Engineer: What is the target, and what are we starting from?

Analyst: The target is the 50S ribosomal protein L14e, a component of the large ribosomal subunit. The binder is a nanobody, a single antibody domain that reaches its target mainly through three loops, CDR1 to CDR3. What follows describes computed structures and modelled shifts in binding; nothing here has been measured at the bench.

Engineer: Here are both sequences, with residues numbered sequentially along each chain.

Target: MMDVGRVCTKIAGRDAGKKCVITEIIDDKYVMVDGECRARRVNINHLEPLDLVLKVNKSMSKEDIISAMKEAGLKLKERKRNQKELKQNKK

Starting nanobody: QVQLQESGGGLVQPGGSLRLSCAASGLTSSKYDMGWFRQAPGKEREFVAMISSSGDRTDYADSVKGRFTISRDNGKNTVYLQMDSLKPEDTAVYYCAAARPYVVGSTDEKYISSWGQGTQVTVSS

Predicted complex (target, then binder):
């Protein structure tokens, strides 16, 4: 069941394989998500729901949602683009 | 470290009642969904009941719905399981459980971060 706080894995697209959390139910086809992925509206068929619900909601920032995911024990991928830019600047 | 200590188990006749308590230490109980699991001899440990950190949401195994009531008192860091209309099939060791922080509705053992030592409940005529 898709409910607020549900942890999901994105199935396809630029964010495929990333974990996100449902922040709002829009209707029977669409939800809002945030987390490792971009904050956006997503068709529920593009999400694989996990059997894990977190204490998150639509008023929380991406940083707050990511912190809750990490404290709950989820392993999240870092953004490689920012790390590459930092390494180049130090040279 | 989280420590959980169960009490209130014992021997009771079918149709009787028991109230289990679980005292928690080393945690801020408002971060944790908590619940009860049980293990009968020769069987896998199974989910019994869960209560959300705020107390506003509960869940029960189908086999105990309507007979068992989970509650909590966060001021005392204590969770309770009221067991009414007990049956011989309820005989098991009952374990108090605390979920990983911020996790909601954890009925799967893999989301449990802390367990008590267990208290025996025996329902026999």
């Amino acid at each position: 069941m898709m409910d607020v706080g549900r942890v999901c894995t994105k199935i396809a697209g630029r964010d495929a394989g990333k974990k996100c959390v449902i922040t709002e139910i829009i209707d029977d086809k669409y939800v809002m998500v945030d987390g490792e992925c971009r904050a956006r509206r997503v068709n529920i068929n593009h999400l694989e729901p996990l059997d894990l619900v977190l204490k998150v909601n639509k008023s929380m920032s991406k940083e707050d949602i990511i912190s809750a995911m990490k404290e709950a024990g989820l392993k999240l991928k870092e953004r490689k683009r920012n790390q590459k830019e930092l390494k180049q600047n130090k040279k | 470290q989280v420590q959980l200590q169960e009490s209130g188990g014992g021997l009771v006749q079918p149709g009787g009642s028991l109230r289990l308590s679980c005292a928690a230490s080393g945690l801020t109980s408002s971060k944790y969904d908590m619940g009860w699991f049980r293990q009968a001899p020769g069987k896998e440990r199974e989910f019994v009941a869960m209560i959300s950190s705020s107390g506003d949401r509960t869940d029960y195994a189908d086999s105990v719905k309507g007979r068992f009531t989970i509650s909590r008192d966060n001021g005392k860091n204590t969770v309770y399981l009221q067991m009414d209309s007990l049956k011989p099939e309820d005989t098991a060791v009952y374990y108090c459980a605390a979920a990983r922080p911020y996790v909601v509705g954890s009925t799967d053992e893999k989301y449990i971060s802390s367990w008590g030592q267990g208290t025996q409940v025996t329902v026999s005529s």

Where on the target does the nanobody sit?

Analyst: In the starting model it covers a strand, target Leu52 to Leu54, flanked by Asp51 and Lys55, and the nearby helix carrying Glu71 and Ala72. So the site is a greasy strip with charges at its edges. CDR3 does most of the work: binder Val104 pairs backbone to backbone with target Val53, and its neighbours spread over the strand and helix. From CDR1, binder Asp33 forms a salt bridge with target Lys55.

Engineer: Start with p.Val103Tyr in CDR3. Val103 lies against target Leu52, and its backbone hydrogen-bonds to Lys55. Does a large aromatic help?

Analyst: It ranks worse, so the starting design remains the running best. The model offers no trustworthy placement for Tyr103, so its new contacts are unknown. Tyrosine is much bulkier than valine and carries a polar hydroxyl, which may suit the spot beside Leu52 poorly.

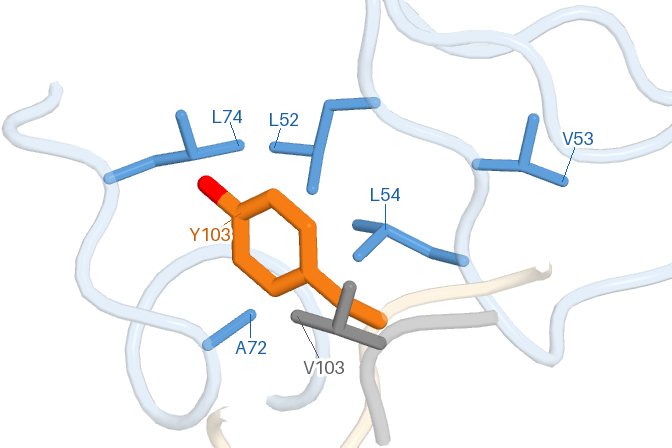
p.Val103Tyr laid onto the earlier design's pose: old side chain gray, new one orange, target Leu52, Val53, Leu54, Ala72 and Leu74 blue. Each close-up shows one of several predicted models, with close polar atoms joined by dashes; a bond that most other predictions lack is treated as absent in the text.

Engineer: The next variant pairs p.Tyr102Gly with p.Val104Ser. Tyr102 rests on target Glu71 and pairs by backbone with Lys55; Val104 pairs with Val53 and covers Val53, Leu54 and Lys55.

Analyst: The pair is predicted to be damaging, and neither mutation is kept. Neither new residue is placed reliably. Both mutations remove side-chain bulk, and serine is also polar, so lost apolar contact is a likely reason. The blame can't be divided between them.

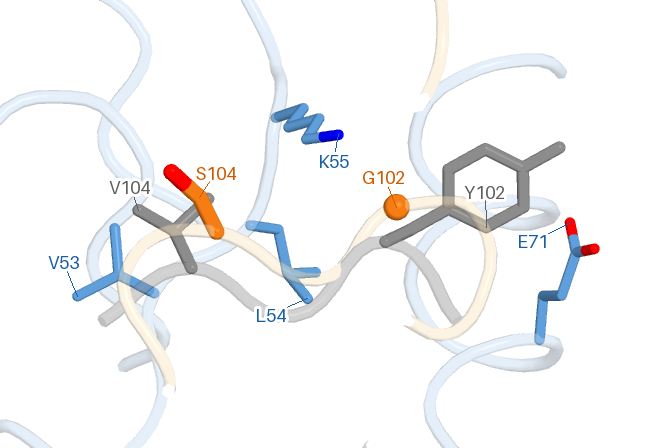
Close-up of p.Tyr102Gly and p.Val104Ser with target Val53, Leu54, Lys55 and Glu71.

Engineer: What about p.Tyr102Ile with p.Tyr111Arg? Tyr111 touches target Asp51 and Leu52, and its side chain hydrogen-bonds to the backbone of Asp51.

Analyst: Predicted binding is weaker, and the running best stays put. An arginine near Asp51 sounds attractive on charge alone, but the model can't settle either new side chain. Both mutations give up an aromatic ring, which may matter here, though the variant doesn't show which loss counts.

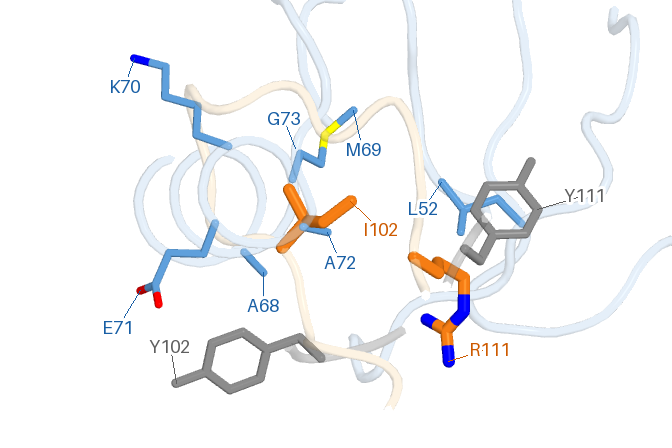
p.Tyr102Ile and p.Tyr111Arg laid onto the earlier design's pose, with target Leu52, Ala68, Met69, Lys70, Glu71, Ala72 and Gly73.

Engineer: Then take position 111 alone: p.Tyr111Pro.

Analyst: This one underperforms in silico too, and is dropped. Proline has neither the ring that covers Leu52 nor the hydroxyl that can hydrogen-bond at Asp51, so losing those contacts is a reasonable explanation. Its own placement is uncertain.

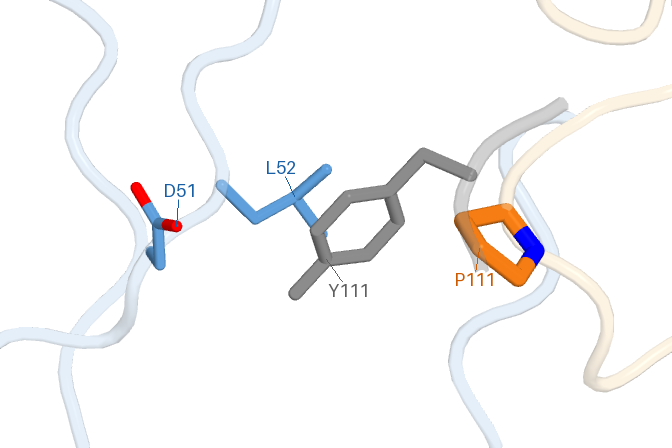
Close-up of p.Tyr111Pro with target Asp51 and Leu52.

Engineer: At the helix end, p.Arg100Tyr. Arg100 lies on target Ala72 and its side chain hydrogen-bonds to that residue's backbone. Could a tyrosine do the same job?

Analyst: Apparently not: the variant ranks worse, and Arg100 stays. Tyrosine can also hydrogen-bond, but it lacks arginine's positive charge and long, flexible chain. That may be the difference, although Tyr100 has no dependable modelled position to confirm it.

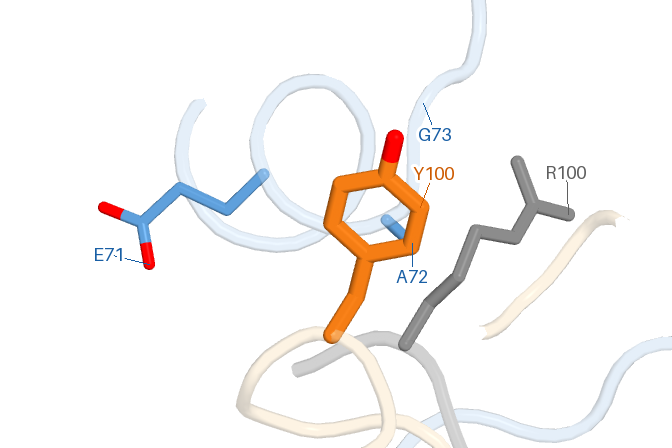
Close-up of p.Arg100Tyr with target Glu71, Ala72 and Gly73.

Engineer: Now p.Tyr102Phe together with p.Asp108Asn. The first only removes a hydroxyl; the second neutralizes an acid sitting near target Asp51, also an acid.

Analyst: The variant outperforms its parent in silico and becomes the running best, with both mutations carried forward. Phe102 keeps the backbone pairing with Lys55 and touches Ala68 as well as Glu71. Asn108 makes only marginal contact with Asp51, but two negative charges no longer face each other. Either change could plausibly help; the pair doesn't say which does.

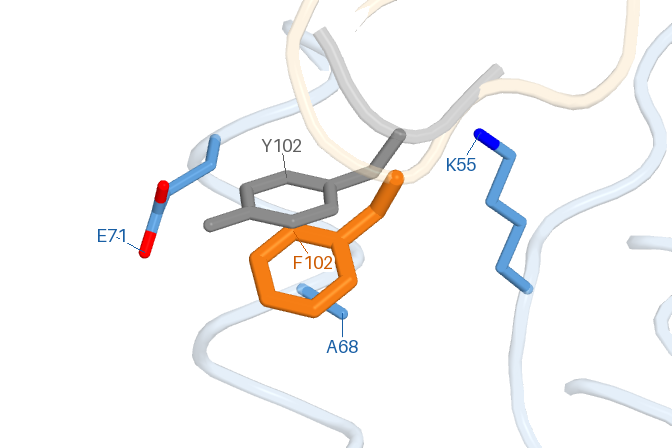
Close-up of p.Tyr102Phe with target Lys55, Ala68 and Glu71.

Engineer: On that background, p.Lys110Arg. Lys110 has no stable contact with the target. Would arginine find one?

Analyst: It does, yet the mutation is merely tolerated: the variant ranks level with the running best, which is left unchanged. Arg110 forms a salt bridge with target Asp51. Perhaps a charge pair at the edge of the site gains little overall, but the contacts alone don't settle why.

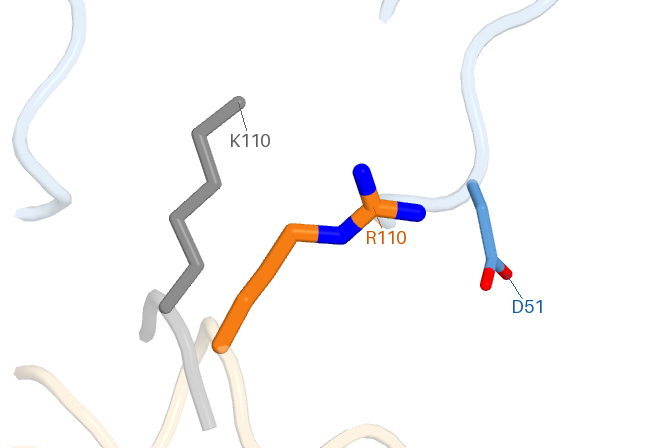
Close-up of p.Lys110Arg with target Asp51.

Engineer: Back to the strand with p.Val104Tyr, which puts an aromatic where Val104 covers Val53, Leu54 and Lys55.

Analyst: Predicted binding drops, so Val104 is retained. The model has no firm position for Tyr104. The likely problem is size, polarity or both, since the residue sits against apolar neighbours in the middle of the contact.

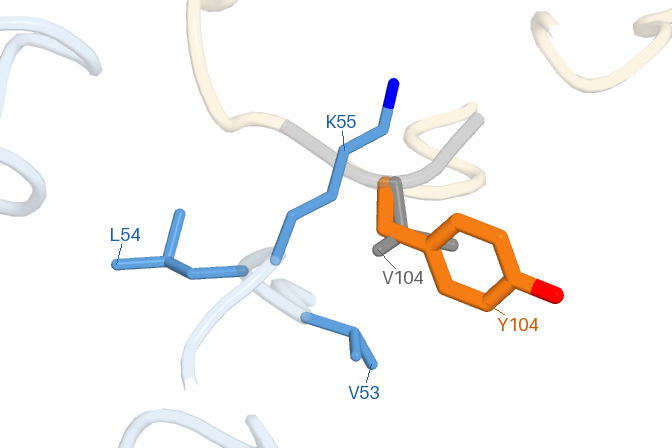
Close-up of p.Val104Tyr with target Val53, Leu54 and Lys55.

Engineer: And p.Tyr111Gly? In the running best, Tyr111 still lies on target Leu52, though its hydrogen bond to Asp51 no longer appears.

Analyst: The mutation is predicted to be damaging and isn't adopted. Glycine has no side chain to cover Leu52, and the model shows no lasting target contact at 111. Lost apolar contact accounts for this simply.

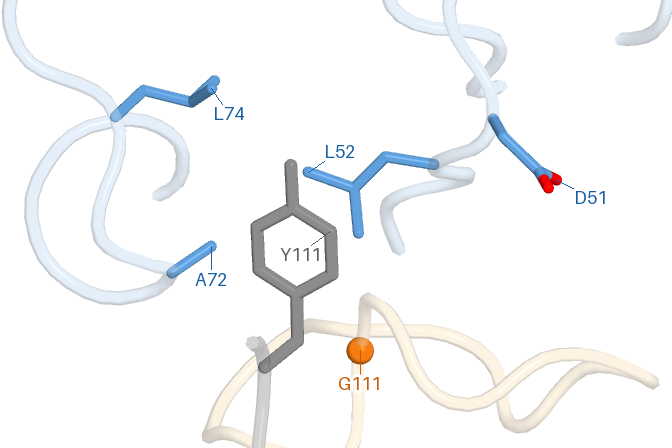
Close-up of p.Tyr111Gly with target Asp51, Leu52, Ala72 and Leu74.

Engineer: Now CDR1: p.Asp33Ser. That gives up the salt bridge to target Lys55. Isn't that a lot to lose?

Analyst: On paper, yes, but the variant ranks far better and is the new running best. Ser33 makes no lasting contact of its own. Elsewhere, binder Arg57 in CDR2 now forms a salt bridge with target Asp3, despite sitting near the like-charged Arg6, and binder Gly105 pairs backbone to backbone with Val53. These gains may outweigh the lost bridge, but how a change at position 33 brings them about is not clear from the contacts.

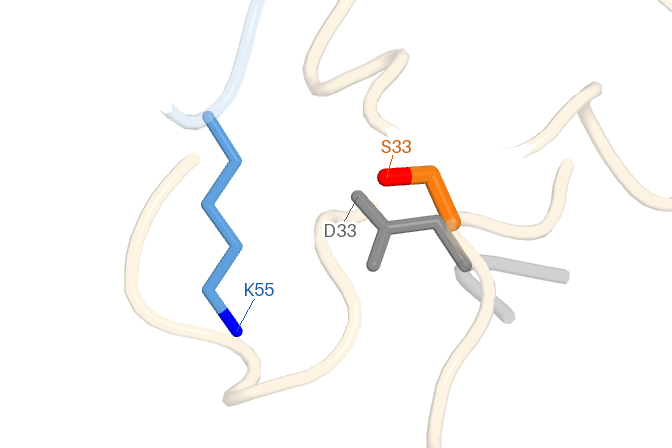
Close-up of p.Asp33Ser with target Lys55.

Engineer: Next, p.Ser106Lys with p.Thr107His. The side chain of Ser106 hydrogen-bonds to the backbone of Asp51, and the residue also touches Leu52. Thr107 hydrogen-bonds to Asp51 through its backbone and again through its side chain.

Analyst: The double variant ranks far worse, so Ser106 and Thr107 both stay. Neither replacement is positioned with confidence. Two small hydroxyl side chains become larger ones, which probably upsets a close polar fit around Asp51, even though lysine's charge is opposite to the aspartate's. The two effects can't be separated.

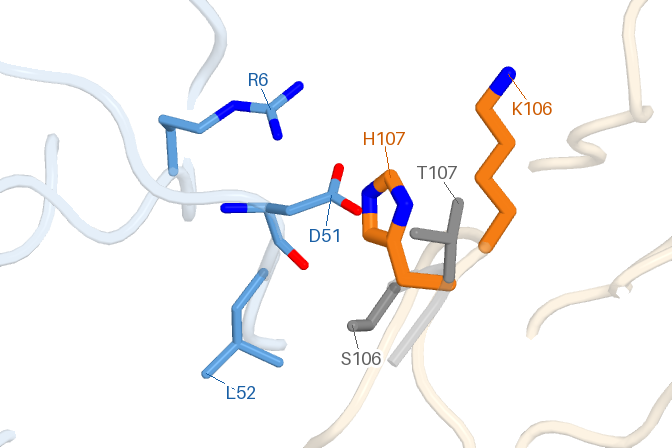
Close-up of p.Ser106Lys and p.Thr107His with target Arg6, Asp51 and Leu52.

Engineer: At 104 again, a gentler step: p.Val104Ile, one extra carbon.

Analyst: It is predicted to be advantageous, and Ile104 enters the running best. The listed contacts are the same as before: backbone pairing with Val53, and packing against Val53, Leu54 and Lys55. The slightly larger apolar side chain may simply fill that greasy surface better.

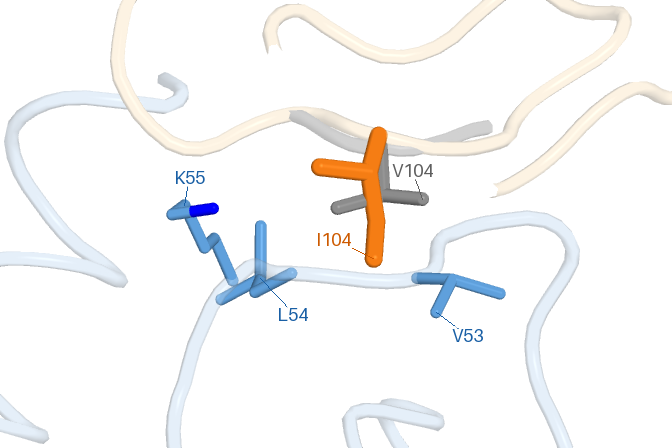
Close-up of p.Val104Ile with target Val53, Leu54 and Lys55.

Engineer: In CDR2, p.Ser53Pro. Ser53 only grazes target Lys55.

Analyst: There is no meaningful change in the prediction; the mutation is tolerated, but the running best keeps Ser53. The slight touch on Lys55 disappears. With so little contact to begin with, a neutral result is unsurprising.

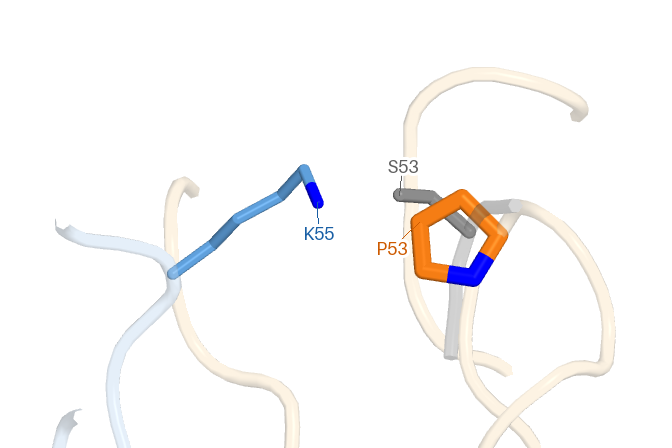
Close-up of p.Ser53Pro with target Lys55.

Engineer: What does p.Gly105His do? Gly105 has backbone pairing with Val53 but no side chain to add contact.

Analyst: The variant ranks worse, and glycine is kept. His105 preserves the backbone pairing and even packs against Val53, but binder Arg57 loses its own packing there. The bulkier residue may be crowding Arg57 out, so an added contact is not automatically a net gain.

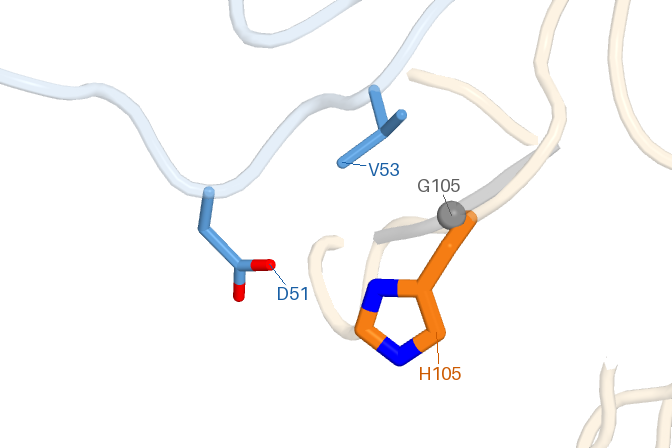
Close-up of p.Gly105His with target Asp51 and Val53.

Engineer: And p.Phe102Val, trading the ring for a small apolar side chain?

Analyst: Predicted binding is weaker, so Phe102 stays. Val102 keeps the backbone pairing with Lys55 and still reaches Ala68 and Glu71, adding Ala72. The contact list therefore doesn't explain the decline; the smaller, non-aromatic surface might.

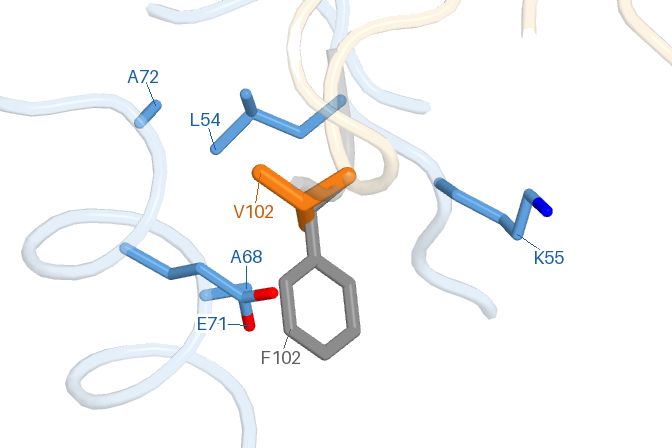
Close-up of p.Phe102Val with target Leu54, Lys55, Ala68, Glu71 and Ala72.

Engineer: How about p.Gly105Trp with p.Thr107Phe, two large aromatics beside the strand?

Analyst: The combination is predicted to be badly damaging, and neither mutation is kept. Trp105 retains the pairing with Val53 and packs on it, but Arg57 again loses its packing there. Phe107 hardly meets Asp51, and Thr107's hydrogen bonds are gone. Phenylalanine's side chain can't hydrogen-bond, which may contribute, but the shares of the two mutations are unknown.

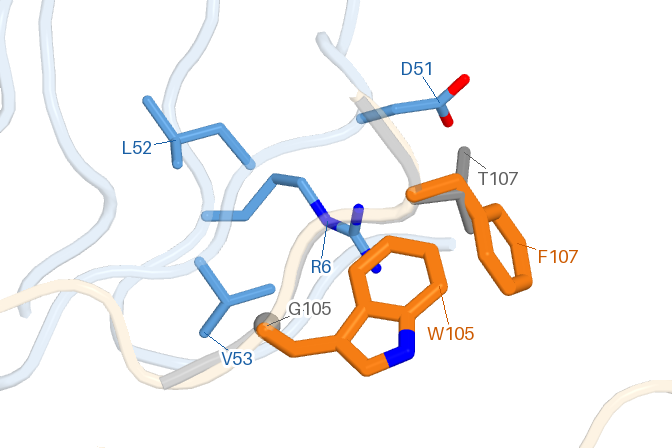
Close-up of p.Gly105Trp and p.Thr107Phe with target Arg6, Asp51, Leu52 and Val53.

Engineer: So which design comes out on top?

Analyst: The one carrying p.Asp33Ser, p.Tyr102Phe, p.Val104Ile and p.Asp108Asn. It ranks far better than the starting design, and its interface is modelled with confidence.

Final nanobody: QVQLQESGGGLVQPGGSLRLSCAASGLTSSKYSMGWFRQAPGKEREFVAMISSSGDRTDYADSVKGRFTISRDNGKNTVYLQMDSLKPEDTAVYYCAAARPFVIGSTNEKYISSWGQGTQVTVSS

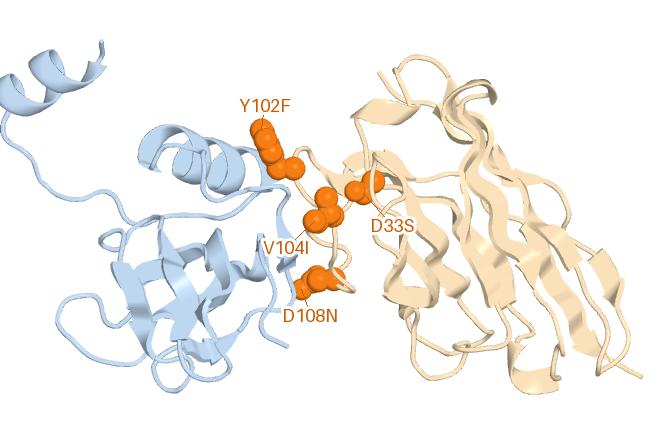
The whole final complex, target pale blue and binder pale orange, with side chains that differ from the start as orange spheres.

Engineer: What does this target want from a binder?

Analyst: The predictions favor a CDR3 that lays apolar side chains along the strand and helix. At 104 they prefer isoleucine to valine, and valine to tyrosine. Position 103 favors valine over tyrosine beside Leu52. Phenylalanine beats valine at 102, while tyrosine at 111 beats proline and glycine over Leu52. Arginine is the better choice at 100, next to Ala72.

Engineer: And around the charges?

Analyst: Near Asp51, the small hydroxyl residues Ser106 and Thr107 look worth keeping, though they were only changed in pairs. Glycine suits 105, where histidine does worse despite extra contact. Arg57 appears useful through Asp3 and Val53, but it was never mutated itself. Avoid an acid at 33, even though it can bridge to Lys55; avoiding one at 108, near Asp51, is also sensible, but that evidence comes from a paired change. Positions 53 and 110 matter little in the changes tried. The wider lesson is to judge the whole interface, because a new salt bridge or packing contact doesn't guarantee stronger predicted binding.